# Mutating a minibinder against a YgjP-like metallopeptidase

The target is a YgjP-like metallopeptidase domain-containing protein from the Parcubacteria group, possibly just one domain of it. Its site spans an N-terminal helix rich in arginine and lysine, a run of short strands and loops, and a pocket lined with histidines and hydrophobic residues.

Target sequence: MHLGRRNRKQYLRVRENARALIRARIEHFNAVYGFRVGKVFIKNHKSHWGSCSEKGNLNFNYKLVFLPAEIADYIIVHELCHLAEFNHSSRFWSLVERATPHHKTFRKQLRLIEQKR

Starting 93-residue minibinder: QRLEPEMSDDDKEDLAYRVLDALEESAPEFADEIDEELLEKVQTASSFDELEAFVRELAERYGITDEALAAALENIDDARESAEDSLNAYSFQ

All structures and binding outcomes here come from computational prediction, not from measurement. Each trial mutates the working design, the best so far, and is compared with it.

## Helix 1, helix 4 and the binder's tail

Trial 1 changes Arg18 to Asn in helix 1 and Asp85 to Gln in helix 4. The pair is predicted to diminish binding sharply, and no reliable complex emerges. Arg18 lies against the target's Arg15 despite their like charges, while Asp85 hydrogen-bonds to the target's Ser53 and Asn57. Longer, neutral glutamine may fit those partners poorly, but either mutation could be responsible.

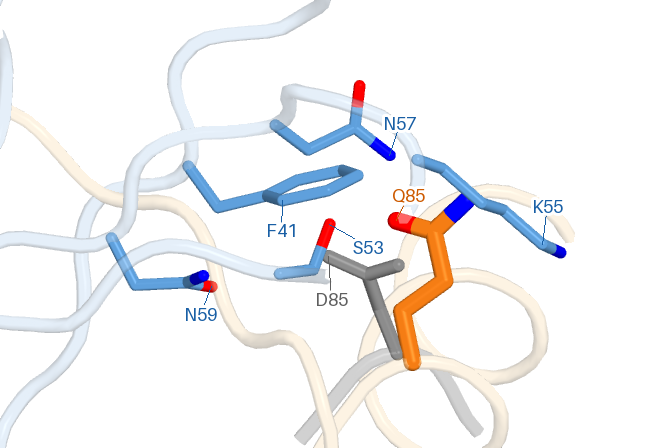
Asp85 to Gln, overlaid on the earlier pose near the target's Ser53 and Asn57, with the old side chain gray, the new one orange and target residues blue. Dashes in these pictures mark polar contacts in a single prediction; some don't hold up in repeat predictions, and the text doesn't count them.

Trial 2, Asp21 to Leu with Ala89 to Gln, is predicted to leave binding about the same. Leu21 still touches the target's Lys9 but cannot keep aspartate's salt bridge. In the binder's short strand, Gln89 trades contact with the target's Ser53 for a hydrogen bond to Ser51. Loss and gain may cancel, and the starting sequence remains the working design.

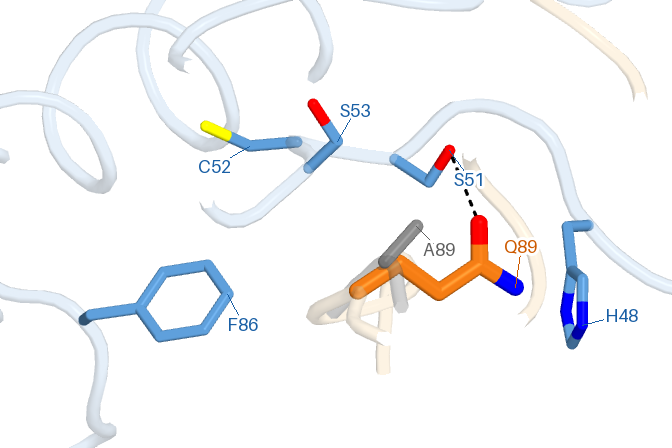
Ala89 to Gln, beside the target's Ser51, Cys52 and Ser53.

In trial 3, Glu24 to Ala and Phe92 to Ala are together predicted to diminish binding. Glu24 forms salt bridges with the target's Arg5, Arg8 and Lys9, all of which alanine loses. Phe92, in the binder's tail, fills the target pocket formed by Trp49, Gly50, Tyr74, Ile75, His78 and Leu110, whereas Ala92 only grazes His78. Both the lost charge and the emptied pocket are plausible costs.

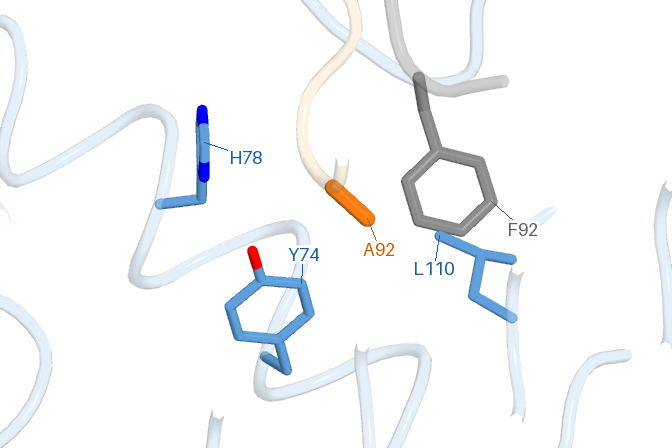
Phe92 to Ala, with the old binder overlaid on the new pose, near the target's Tyr74, His78 and Leu110.

Trial 4 changes Ala89 to Val and Tyr90 to Phe, with little predicted effect on binding. Val89 extends alanine's contact with the target's Ser53 to Ser51 and Cys52. Phe90 loses tyrosine's hydrogen bond to the target's His88, but keeps the backbone bond to Cys52 and still nestles against His82, Phe86, Asn87 and His88. The ring seems to matter more than its hydroxyl. Neither mutation is kept.

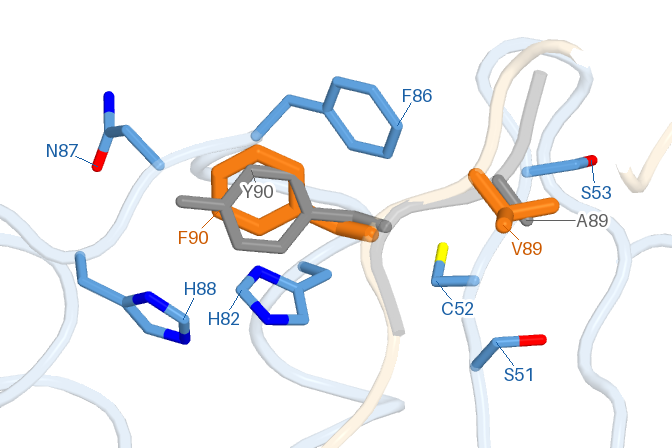
Tyr90 to Phe and Ala89 to Val, by the target's Ser51, Cys52, His82 and His88.

Trial 5 pairs Asp21 to Arg with Ser82 to Ala, and is predicted to diminish binding greatly. Arg21 loses aspartate's contacts with the target's Lys9 and Leu12. Ala82 stays against the target's Phe41 and hydrogen-bonds to Lys43 through its backbone, having lost serine's hydroxyl. Since neutral leucine is tolerated at 21, repulsion from the basic target helix is a reasonable suspect, though Ala82 may contribute.

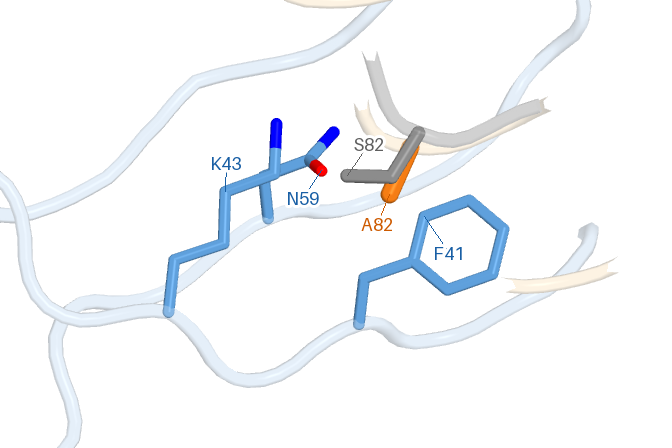
Ser82 to Ala, near the target's Phe41, Lys43 and Asn59.

For trial 6, Asp11 to Glu and Gln93 to Arg, predicted binding hardly moves. Asp11 only brushes the target's Lys43, Asn44 and His45, and the longer glutamate reaches a hydrogen bond with His45. Arg93 skims the target's Ser47, His48 and Glu114, where glutamine has no lasting contact. These peripheral gains apparently add little and are not carried forward.

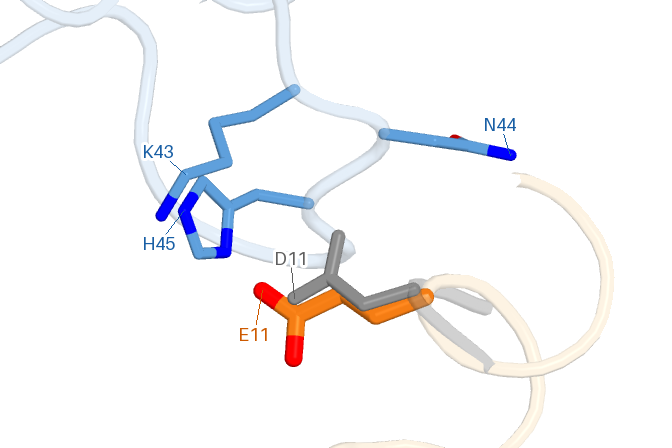
Asp11 to Glu, beside the target's Lys43, Asn44 and His45.

Trial 7 changes Arg18 to Lys and Phe92 to His. The combination is predicted to diminish binding severely, leaving no trustworthy pose. Lysine keeps the positive charge next to the target's Arg15, while histidine offers a smaller, polar ring to a largely hydrophobic pocket. A poor pocket fit would agree with trial 3, but both Arg18 replacements also accompany large losses.

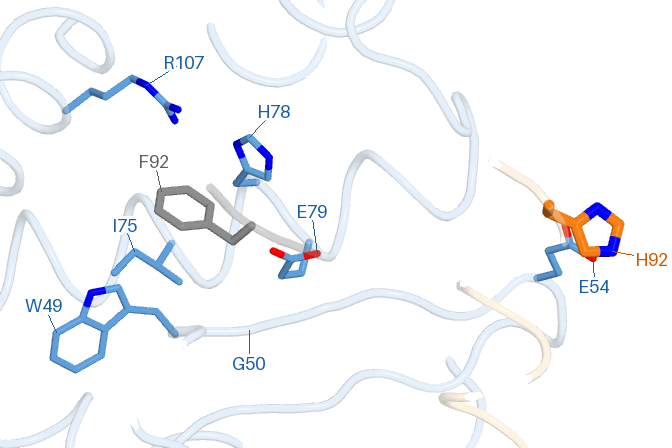
Phe92 to His, overlaid on the earlier pose among the target's Trp49, Ile75 and His78.

## Around the binder's N-terminal helices

Trial 8, Asp14 to Glu with Leu20 to Phe, is predicted to diminish binding. Glu14 keeps the salt bridge to the target's Arg15 but gives up aspartate's hydrogen bond to Tyr11, touching Leu12 instead. Phe20 rests on the target's Arg5, where leucine just grazes Arg8. The binder's Glu24 also loses its bridge to Arg8, so the larger side chains may shift helix 1.

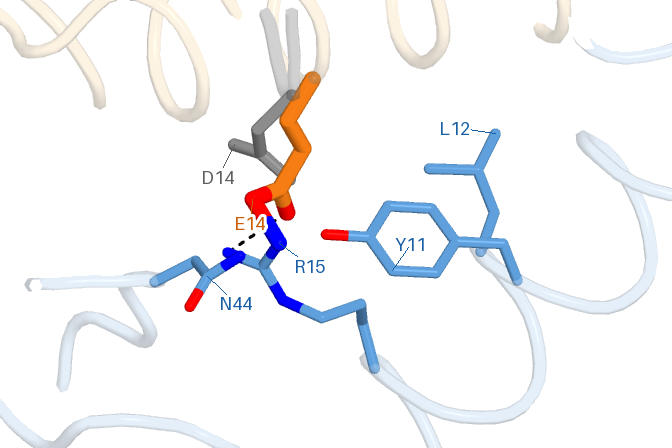
Asp14 to Glu, near the target's Tyr11, Leu12 and Arg15.

In trial 9, Asp11 to Lys and Ala31 to Val are predicted to diminish binding steeply, with no dependable complex. Both original residues make only glancing contacts, Ala31 with the target's Arg5, so lost contacts do not explain this. Lysine may be repelled by the target's Lys43, or branched valine may disturb the binder's helix 2.

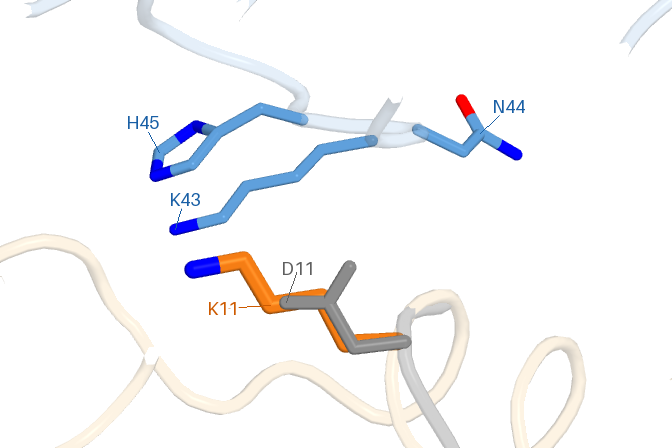
Asp11 to Lys, with the target's Lys43, Asn44 and His45.

Trial 10 combines Asp14 to Glu with Glu24 to Gln. A large drop in binding is predicted, and the model finds no convincing pose. Glutamine keeps glutamate's shape but lacks the charge that pairs with the target's Arg5, Arg8 and Lys9. That may compound the altered fit of Glu14 seen in trial 8.

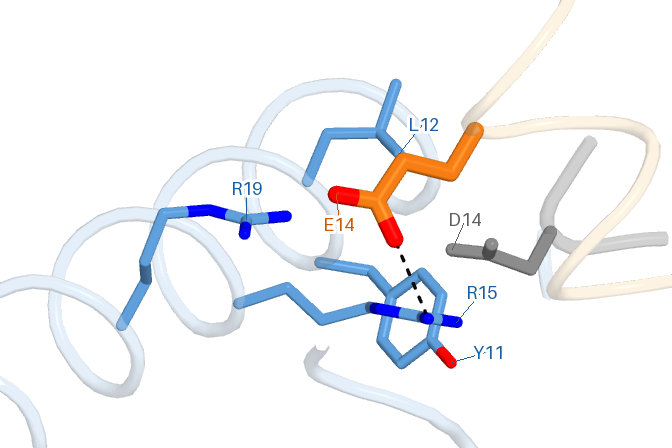
Asp14 to Glu, with the target's Tyr11, Arg15 and Arg19.

Trial 11, Asp14 to Asn with Asp85 to Ala, is predicted to diminish binding drastically, and the placement is uncertain. Asparagine cannot form a salt bridge with the target's Arg15, and alanine's side chain cannot hydrogen-bond to Ser53 or Asn57. Every replacement of either aspartate accompanies a predicted loss, though none is tested alone.

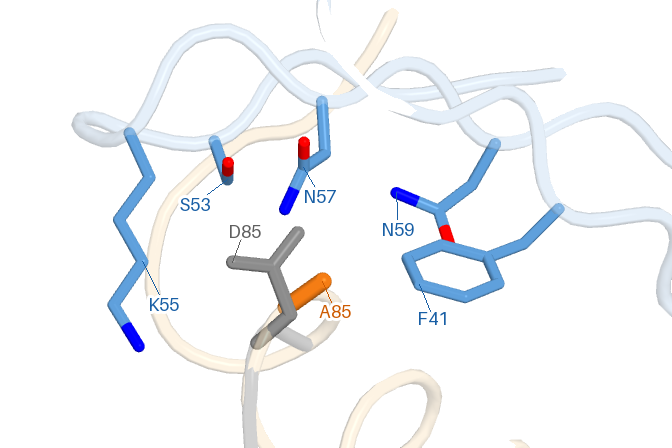
Asp85 to Ala, overlaid on the earlier pose near the target's Ser53 and Asn57.

Trial 12 changes Asp11 to Thr and Asp35 to Tyr, and predicted binding holds steady. Thr11 only brushes the target's Asn44, so position 11 does not seem to require an acid. Tyr35 leans on the target's His2 and Arg8, where aspartate has no stable contact, yet brings no evident benefit. The working design is still the starting sequence.

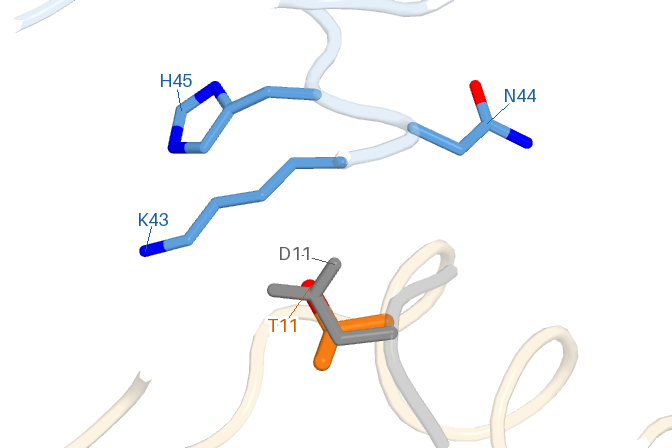
Asp11 to Thr, by the target's Lys43, Asn44 and His45.

## The strand and the helical faces

Trial 13 introduces Asn75 to Ile and Ser91 to Asp, which together are predicted to boost binding. Ser91 simply touches the target's His48, and aspartate adds a hydrogen bond, as suits a carboxylate beside a histidine. Position 75 has no lasting target contact either way, so any effect there is probably indirect. The binder's Asp78 also gains a salt bridge to the target's Lys39. Both mutations enter the working design.

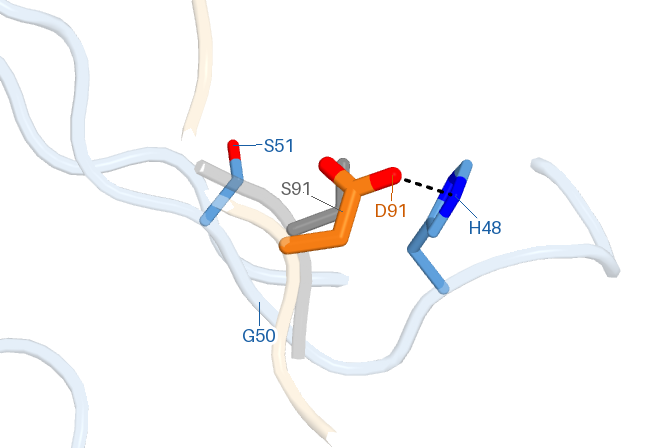
Ser91 to Asp, near the target's His48, Gly50 and Ser51.

Trial 14, Tyr17 to Phe with Ser86 to Ala, is predicted to make little difference to binding. Phe17 keeps tyrosine's contacts with the target's Arg8, Tyr11 and Leu12, while Ala86 loses serine's hydrogen bond to the target's Lys43. Neither hydroxyl looks essential here, and the working design is unchanged.

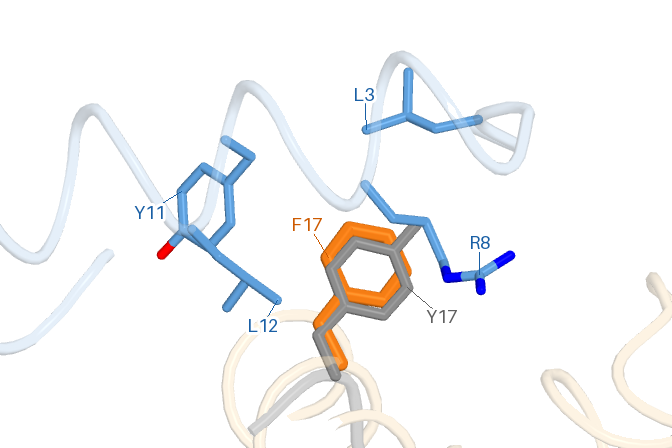
Tyr17 to Phe, among the target's Leu3, Arg8, Tyr11 and Leu12.

In trial 15, Glu24 to Asp and Asp91 to Glu are predicted to boost binding. Glu91 preserves the hydrogen bond to the target's His48. The shorter Asp24 keeps only the bridge to the target's Lys9, but the binder's Asp35 now pairs with Arg5 and Arg8, and its Tyr17 hydrogen-bonds to the backbone of the target's Leu3. Sharing the basic patch among acids may help, although neither mutation is isolated. Both are carried forward.

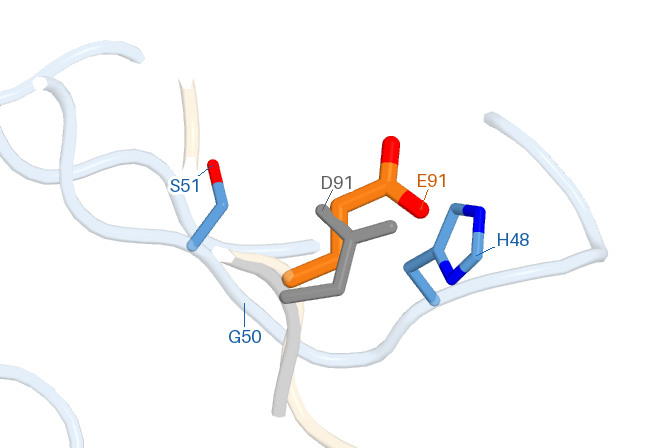
Asp91 to Glu, beside the target's His48, Gly50 and Ser51.

Trial 16 changes Asp24 to Glu and Ser86 to Glu, and is predicted to diminish binding. Glu86 replaces serine's hydrogen bond with a salt bridge to the target's Lys43 and also bonds to His45. Glu24 reclaims the target's Arg5 and Arg8, while the Asp35 bridges and the Tyr17 hydrogen bond disappear. This reversal fits a preference for aspartate at 24, though Glu86 could carry its own cost.

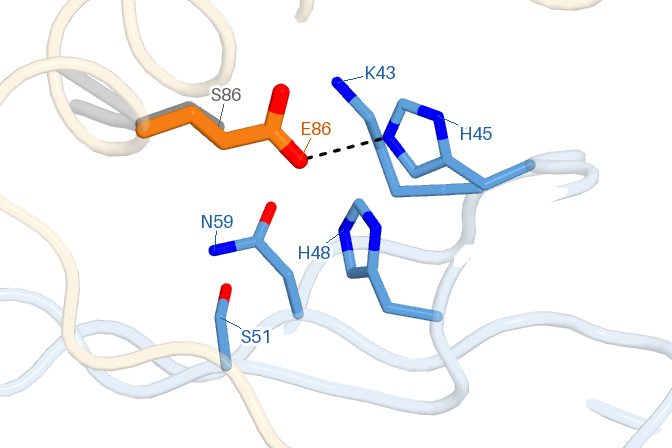
Ser86 to Glu, near the target's Lys43 and His45.

## The whole interface

The best design overall comes from trial 15 and carries Asp24, Ile75 and Glu91. It is predicted to bind far better than the start, with a confidently modelled interface.

Final sequence: QRLEPEMSDDDKEDLAYRVLDALDESAPEFADEIDEELLEKVQTASSFDELEAFVRELAERYGITDEALAAALEIIDDARESAEDSLNAYEFQ

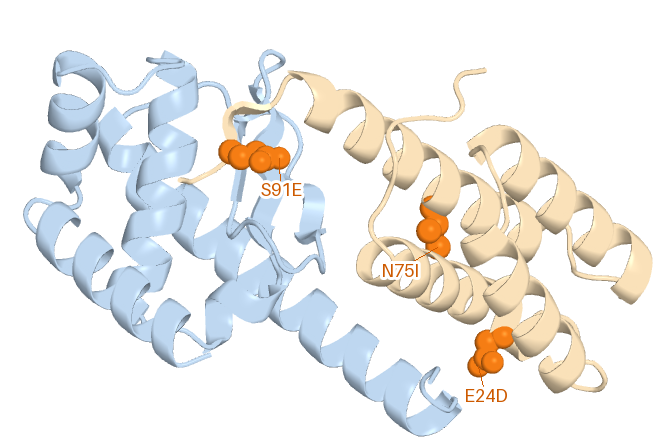
The final complex, with the target pale blue, the binder pale orange and side chains that differ from the start as orange spheres.

Because mutations come in pairs, preferences at single positions remain inferences. Facing the target's basic helix, the predictions favor acids on the binder: Asp14 at Arg15, Asp21 and Asp24 at Lys9, and Asp32 and Asp35 at Arg5 and Arg8. They support an aromatic ring at 17 and keeping Arg18, despite its like-charged neighbor.

At the other end, they favor Asp85 against the target's Ser53 and Asn57, and backbone pairing along the target's strand edge. This stretch of the binder is best served by an aromatic ring at 90, an acid at 91 for the target's His48, and phenylalanine at 92 in the pocket. Position 89 appears permissive. The changes to avoid are positive charge at 11 or 21, a neutral residue at 24, replacement of Asp14 or Asp85, and a small or polar side chain at 92.